Reshaping a nanobody against a YbaB/EbfC family protein

The nanobody covered a helical face and a neighboring strand and loops on its target, a YbaB/EbfC family nucleoid-associated protein from Bacteria candidate phyla. This surface mixed charged side chains with small hydrophobic ones. All structures and binding effects here were computed and would need confirming by experiment.

Target sequence: MLDKFKQVYQLQKKAKEIQKELKNTEVEAKSADLMVKVILTADQKIKSVEINEALLNPSQKKELEEKLVRVLQEGMSRVQAVAAEKTKSLMGDLGINIPGI

Starting nanobody: QVQLVESGGGLVQAGGSLRLSCAASRSKRIFKEFGWYRQAPGKQRELVADILLSGIARYADSVKGRFTIARDNAKNTAYLQMNSLKPEDTAVYYCNAKLTYSRSDQLWGQGTQVTVSS

Folding the sequences together gives this model.
Amino acid sequence: MLDKFKQVYQLQKKAKEIQKELKNTEVEAKSADLMVKVILTADQKIKSVEINEALLNPSQKKELEEKLVRVLQEGMSRVQAVAAEKTKSLMGDLGINIPGI
Amino acid sequence: QVQLVESGGGLVQAGGSLRLSCAASRSKRIFKEFGWYRQAPGKQRELVADILLSGIARYADSVKGRFTIARDNAKNTAYLQMNSLKPEDTAVYYCNAKLTYSRSDQLWGQGTQVTVSS
Repeated sequence: MLDKFKQVYQLQKKAKEIQKELKNTEVEAKSADLMVKVILTADQKIKSVEINEALLNPSQKKELEEKLVRVLQEGMSRVQAVAAEKTKSLMGDLGINIPGI
Repeated sequence: QVQLVESGGGLVQAGGSLRLSCAASRSKRIFKEFGWYRQAPGKQRELVADILLSGIARYADSVKGRFTIARDNAKNTAYLQMNSLKPEDTAVYYCNAKLTYSRSDQLWGQGTQVTVSS
């Protein structure tokens, strides 16, 4: 009985450590020409957007919009991959073994 | 100190192939990400391809279907297989590597020249 309660408490503490590490893990997505860059965190939050000033004029509105959509889509895909890798690694380091996951 | 050493560059005819290598000397740590960038004279540097620890890769549109990035975690080495080379692929190619996902620590190689003649 007490061992089960201690195990639940330790699992909750380890889960909070994983959440903290994901929040501190940056994931960069960028266009190939490096003119649009988005930083996300592995907990699936957008942290920042950087746009090269050469794209900041009316004649390039469509180009900017298309690049931003592509970078965000790629960023969401990379975040999911990085979060899965980081979570698996952290669970191994912390000795967590959850069957079926 | 950990250093990235590129090799495999050179002169090649259009339509030919080259394989670039990037080895991380003196490191026992597995890099979380490798990337290849290139810069042609008078042009801005651009991303060619990168690869996550999981093996998930990304490619610039200009190289999709022709270039393949790979990594060998046991040798701590990244590769760029470049097929069907075109004169516009002529550039200095740089290796980039990240040690951790949560840190901005990056390592850059010194670059290797790739020249594609018509």

Numbering runs sequentially along each chain, with no antibody scheme. The target's helical face included Arg70, Glu74, Arg78, Ala81, Val82 and Glu85, and its strand included Glu26, Val27, Glu28 and Lys30. Every replacement was made in the nanobody, on the best design so far, called the parent sequence.

1. The first variant changed Tyr101 to Asn in CDR3. The tyrosine had packed against target Thr25 and Val82 and hydrogen-bonded to Glu85. Predicted affinity fell sharply, and the parent sequence stayed. No reliable binding pose emerged, perhaps because a small amide could not fill the space between loop and helix as the ring had.

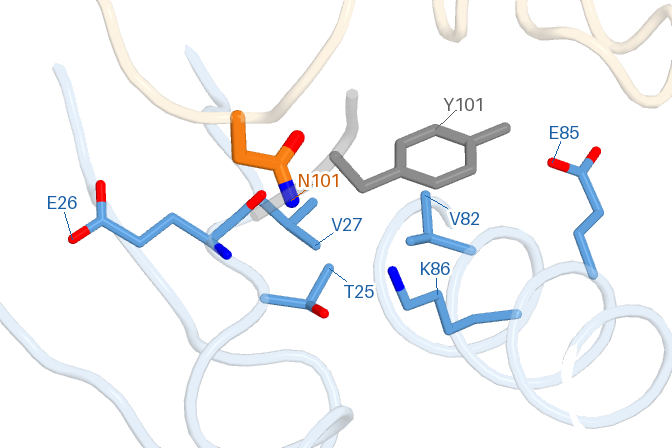
Tyr101 to Asn, overlaid on the parent's pose near target Thr25, Val82 and Glu85, with the old side chain gray, the new one orange and target residues blue. Only one of the repeated predictions is pictured each time, with dashes for its possible hydrogen bonds; the text follows the consensus of the predictions, so the two can differ.

2. This variant combined Leu53 to Tyr and Arg58 to Trp in CDR2 with Ser102 to Gln. Leu53 had packed on target Glu85, and Ser102 had grazed Glu26. Arg58 had formed a salt bridge with target Glu74 and a hydrogen bond to the Lys30 backbone, but sat close to Arg78. Predicted binding was stronger, and this became the parent sequence. Trp58 lay against target Arg78 and Ala81, while Tyr53 and Gln102 made only glancing contacts. Trading charge repulsion for aromatic packing plausibly helped, though no replacement was tested alone.

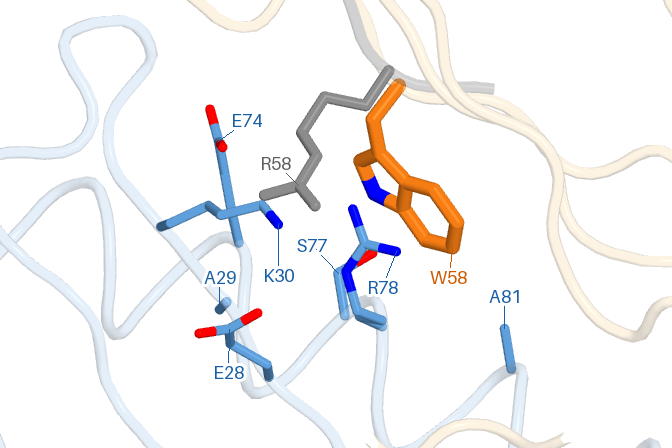
Arg58 to Trp beside target Glu74, Arg78 and Ala81.

3. Next came Leu52 to Ile and Tyr53 to Arg. Leu52 had rested on target Ala81 and Val82, while Tyr53 had only brushed Glu85. The calculation disfavored the pair, which was dropped. Ile52 kept Ala81 but lost Val82, and Arg53 formed no salt bridge. The nanobody's Glu33 also lost its bridge to target Arg78, and Ser54 a hydrogen bond to Glu85. Either replacement could have been responsible.

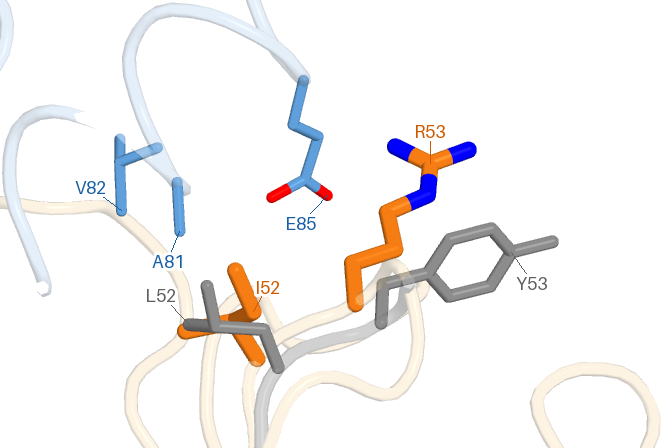
Leu52 to Ile and Tyr53 to Arg near target Ala81, Val82 and Glu85.

4. Leu52 to Asn, Tyr101 to Ile and Arg103 to Trp were tried together. Leu52 had covered target Ala81 and Val82, and Tyr101 had touched Val82 and Glu85. Arg103, in CDR3, had bridged to target Glu28 and Glu50, close to Lys37. Predicted affinity was far lower, so the parent sequence remained. The complex could not be modelled with confidence. Disturbing both side chains over Val82 was one possible cause.

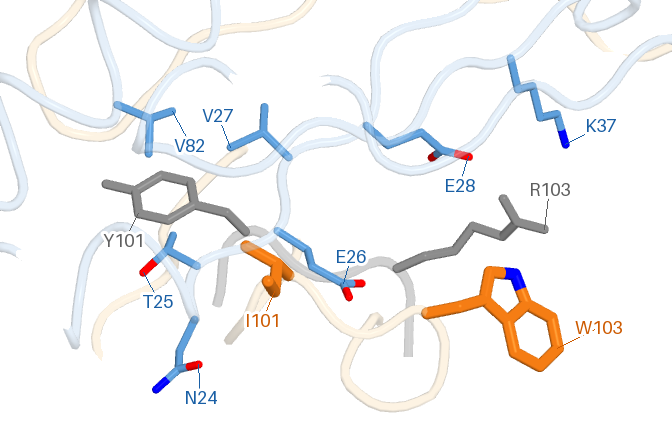
Arg103 to Trp and Tyr101 to Ile, overlaid on the parent's pose near target Glu28, Lys37 and Val82.

5. Tyr53 to Leu restored the original residue at the fringe of target Glu85, while Arg103 to Ser removed the arginine lying among target Glu28, Glu50 and Lys37. Predicted affinity rose, and both were carried forward. Ser103 hydrogen-bonded to target Glu28 and Lys30, and Tyr101 gained packing on Val27 and a backbone-to-backbone hydrogen bond with Glu28. Since Leu53 hardly made contact, the likelier explanation was that serine let CDR3 settle against the strand.

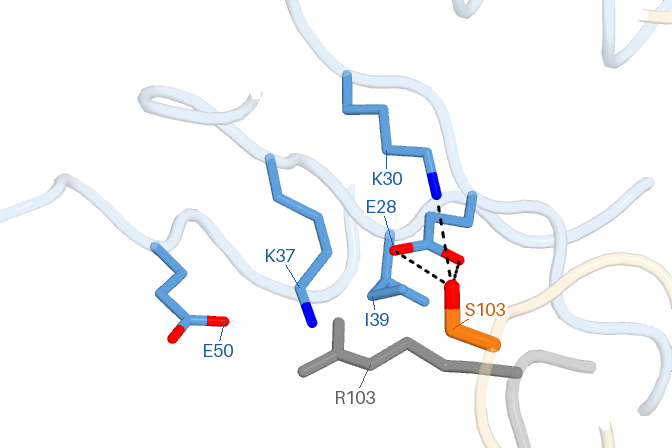
Arg103 to Ser among target Glu28, Lys30, Lys37 and Glu50.

6. This variant paired Asp50 to Tyr with Trp58 to Tyr. Asp50, in CDR2, had made a salt bridge with target Arg78. Trp58 had packed on target Glu74, Arg78 and Ala81 and hydrogen-bonded to Ser77. The calculation strongly disfavored the variant, and it was discarded. No dependable pose was found, possibly because Arg78 lost its acidic partner and its broad aromatic cover at once.

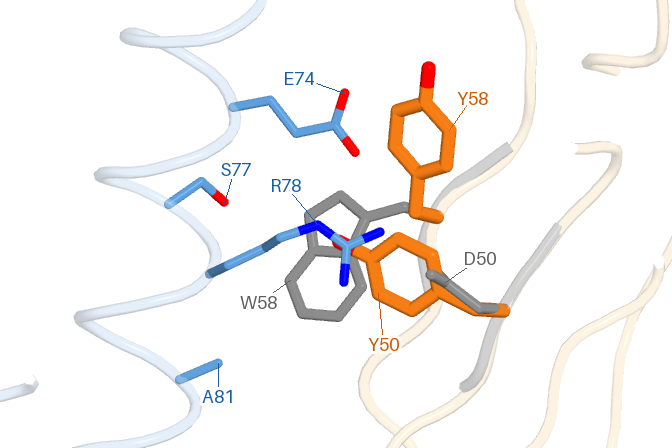
Trp58 to Tyr and Asp50 to Tyr, overlaid on the parent's pose near target Glu74, Ser77, Arg78 and Ala81.

7. Leu53 to Asn altered a side chain that only skimmed target Glu85. Predicted affinity was essentially unchanged, and the parent sequence was kept. Asn53 was just as peripheral, which suggested that this position contributed little.

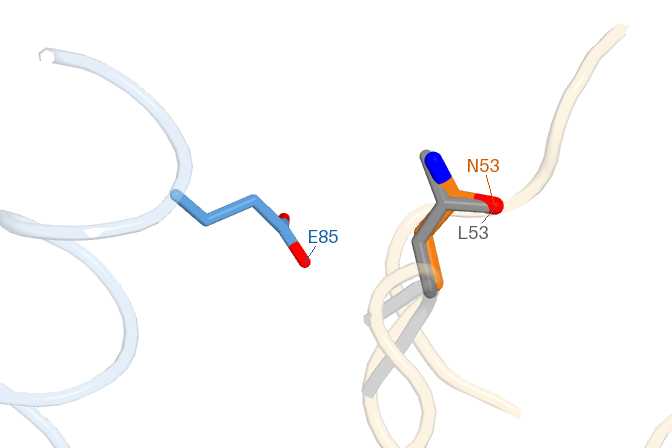
Leu53 to Asn beside target Glu85.

8. Leu52 to Ile returned, now with Tyr101 to His. Leu52 had sat on target Ala81 and Val82. Tyr101 had packed on target Thr25, Val27 and Val82 and hydrogen-bonded to Glu28 and Glu85. Predicted binding held about level, and neither replacement was adopted. Ile52 reached Ala81, Val82 and Glu85. His101 lost Thr25 and Glu85 but kept both valines and the Glu28 backbone bond. A smaller aromatic ring apparently sufficed in this pairing.

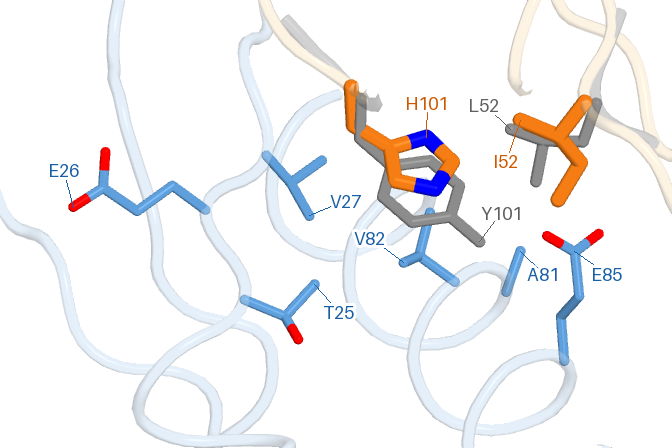
Tyr101 to His and Leu52 to Ile near target Val27, Ala81, Val82 and Glu85.

9. Three CDR3 replacements came together: Lys98 to Arg, Tyr101 to Gly and Ser103 to Arg. Lys98 had been near the like-charged target Lys30, Tyr101 had spanned strand and helix, and Ser103 had bonded to Glu28 and Lys30. Predicted affinity fell steeply, leaving the parent sequence in place. The variant had no trustworthy pose. Losing the ring was a likely contributor, though the arginines may have added to the cost.

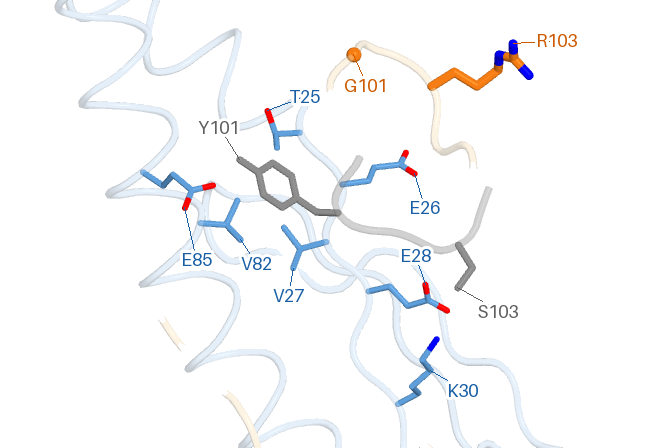
Tyr101 to Gly and Ser103 to Arg, overlaid on the parent's pose near target Val27, Glu28, Lys30 and Val82.

10. Asp50 to Glu, Tyr101 to Trp and Ser103 to Leu each enlarged a side chain. The old residues had respectively engaged target Arg78, the patch around Val27 and Val82, and Glu28 and Lys30. Predicted binding was much weaker, and the set was dropped. Glu50 bridged to both target Lys30 and Arg78, but Trp101 lost Val27 and Glu85. The backbone bonds from positions 101 and 103 moved from target Glu28 to Glu26, suggesting that added bulk pushed CDR3 out of register.

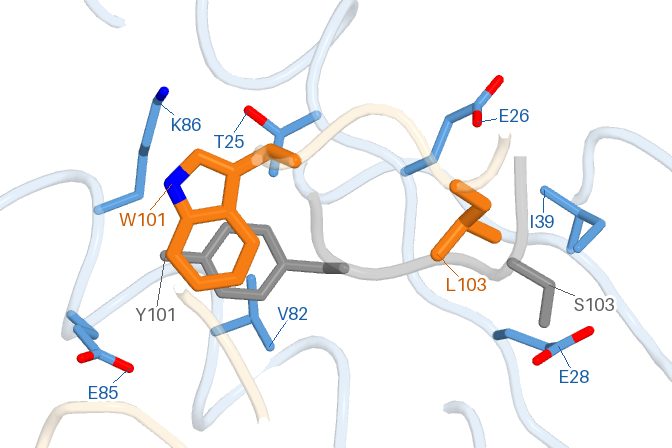
Tyr101 to Trp and Ser103 to Leu near target Glu26, Glu28 and Val82, with the old nanobody overlaid on the new pose.

11. Tyr101 to Ser, on its own, replaced the ring that lay on target Thr25, Val27 and Val82. Predicted affinity was much lower, and tyrosine stayed. The pose shifted, Ser101 touched only target Glu26, and Leu52 left Ala81 and Val82. A hydroxyl without the ring seemed unable to hold the arrangement together.

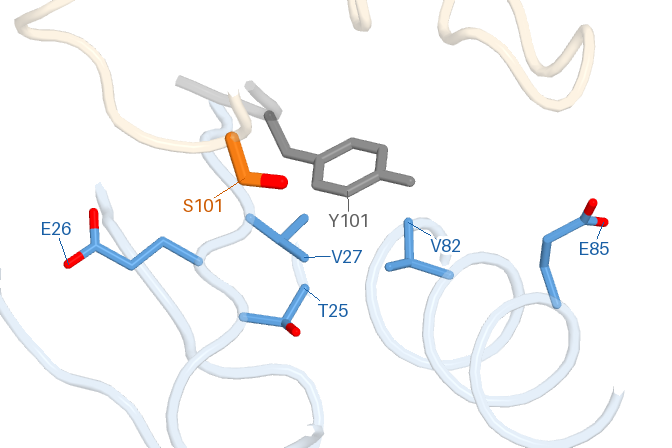
Tyr101 to Ser near target Thr25, Glu26, Val27 and Val82.

12. Gln102 to Ser restored another starting residue. The glutamine had hydrogen-bonded to target Glu26 and packed on Glu28. The calculation favored this variant, which became the parent sequence. Ser102 scarcely reached either glutamate and Ser103 lost its bond to target Lys30, while Tyr101 added packing on Glu85. The tyrosine may have seated better, but the contacts did not clearly explain the gain.

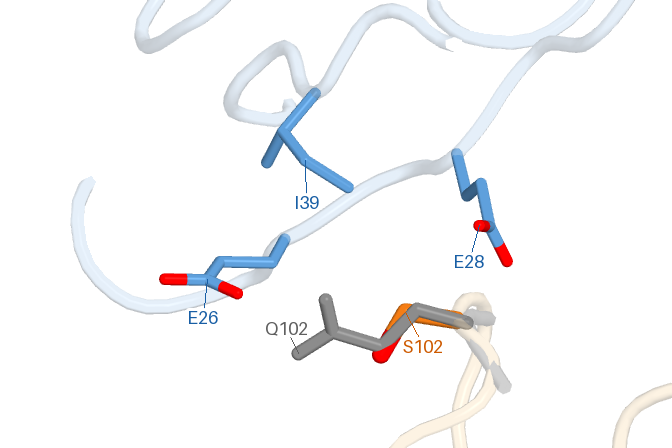
Gln102 to Ser beside target Glu26 and Glu28.

13. Tyr101 to Gly was then tested alone, at the residue that packed on target Thr25, Val27, Val82 and Glu85. Predicted binding weakened greatly, and the parent sequence stood. Gly101 made no lasting contact, and Leu52 slipped from target Ala81 and Val82 to Arg78. The ring appeared to help position CDR2 as well as CDR3.

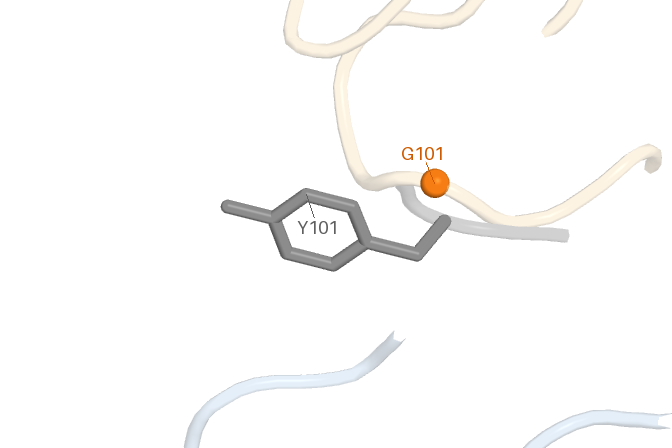
Tyr101 to Gly, with the old nanobody overlaid on the new pose and no target residue near enough to draw.

14. Leu52 to Arg changed the side chain resting on target Ala81 and Val82. The calculation heavily disfavored it, and leucine was retained. No convincing pose resulted. A long, positive side chain probably suited neither this hydrophobic patch nor nearby target Arg78.

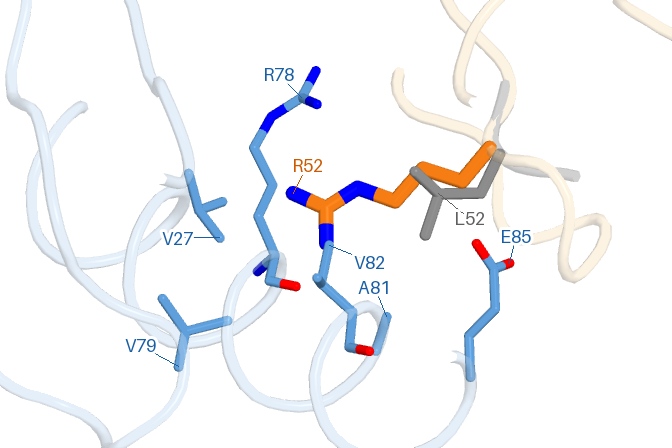
Leu52 to Arg, overlaid on the parent's pose near target Arg78, Ala81 and Val82.

15. Ser54 to Pro altered a CDR2 residue whose backbone and side chain both hydrogen-bonded to target Glu85. Predicted affinity barely moved, so the parent sequence was kept. Pro54 packed on target Ala81 and Glu85, while Leu52 moved over to Arg78. The new packing may have offset the lost bonds.

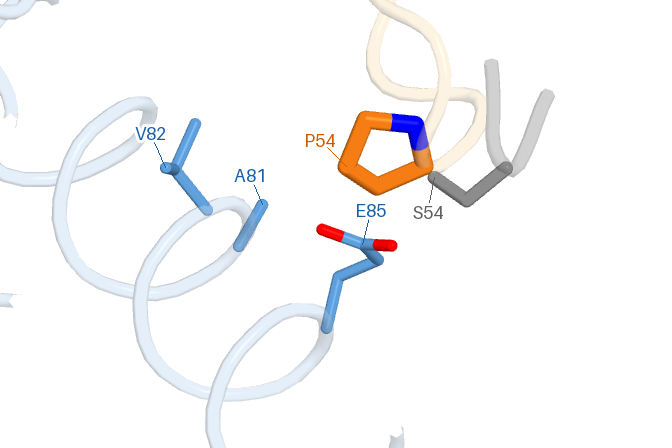
Ser54 to Pro near target Ala81, Val82 and Glu85.

16. Lys98 to Trp replaced the positive charge near target Lys30. Predicted affinity fell, and the replacement was not kept. Trp98 packed on target Glu26 and Glu28, Tyr101 gained a backbone bond to Glu26, and Leu52 lost Ala81 and Val82. The bulky ring may have displaced CDR3, outweighing any relief from repulsion.

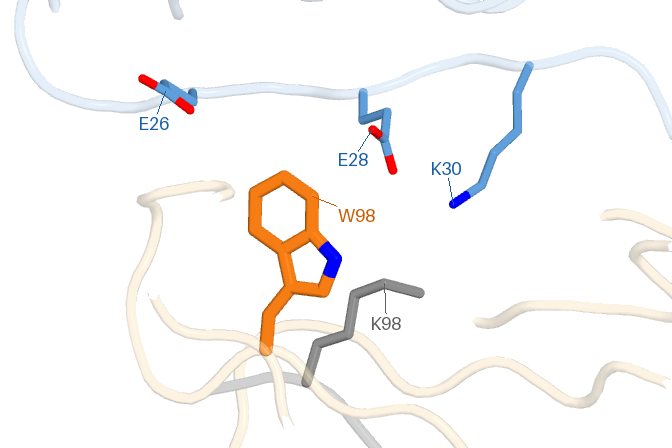
Lys98 to Trp beside target Glu26, Glu28 and Lys30.

The best design was variant 12. It differed from the start only by Arg58 to Trp and Arg103 to Ser, yet its predicted affinity was far higher, with a confidently modelled interface.

Final nanobody: QVQLVESGGGLVQAGGSLRLSCAASRSKRIFKEFGWYRQAPGKQRELVADILLSGIAWYADSVKGRFTIARDNAKNTAYLQMNSLKPEDTAVYYCNAKLTYSSSDQLWGQGTQVTVSS

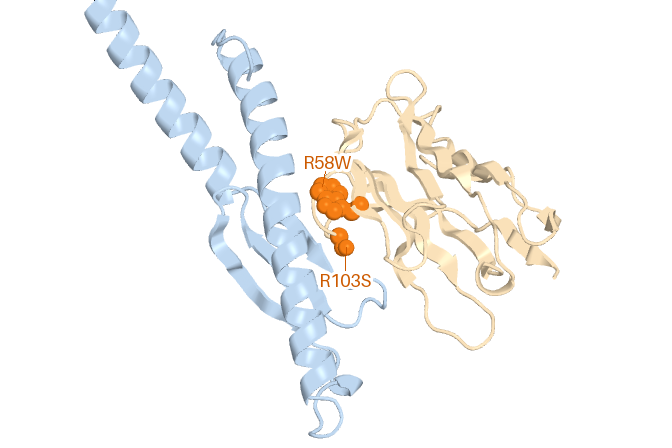
The final complex, with the target pale blue, the nanobody pale orange and side chains that differ from the start as orange spheres.

The predictions favored a binder that spanned this target's strand and helix. Nanobody position 101 called for a medium-sized aromatic ring over target Val27 and Val82: tyrosine, or histidine when paired with Ile52. Position 52 suited an aliphatic side chain beside target Ala81 and Val82. The favored designs met target Arg78 with acidic Asp50 and aromatic Trp58, and had small serines at 102 and 103 along the strand. Untested framework contacts completed the interface: Tyr37 and Leu47 around target Lys30 and Ala32, and Asp61 with target Arg70.

Nanobody positions 53 and 54 allowed some variation. The calculations argued against small side chains at 101, arginine at 52, tryptophan at 98 and, less directly, bulk at 103. Extra salt bridges did not guarantee stronger predicted binding, and a close fit of CDR3 at target Glu28 seemed to matter more.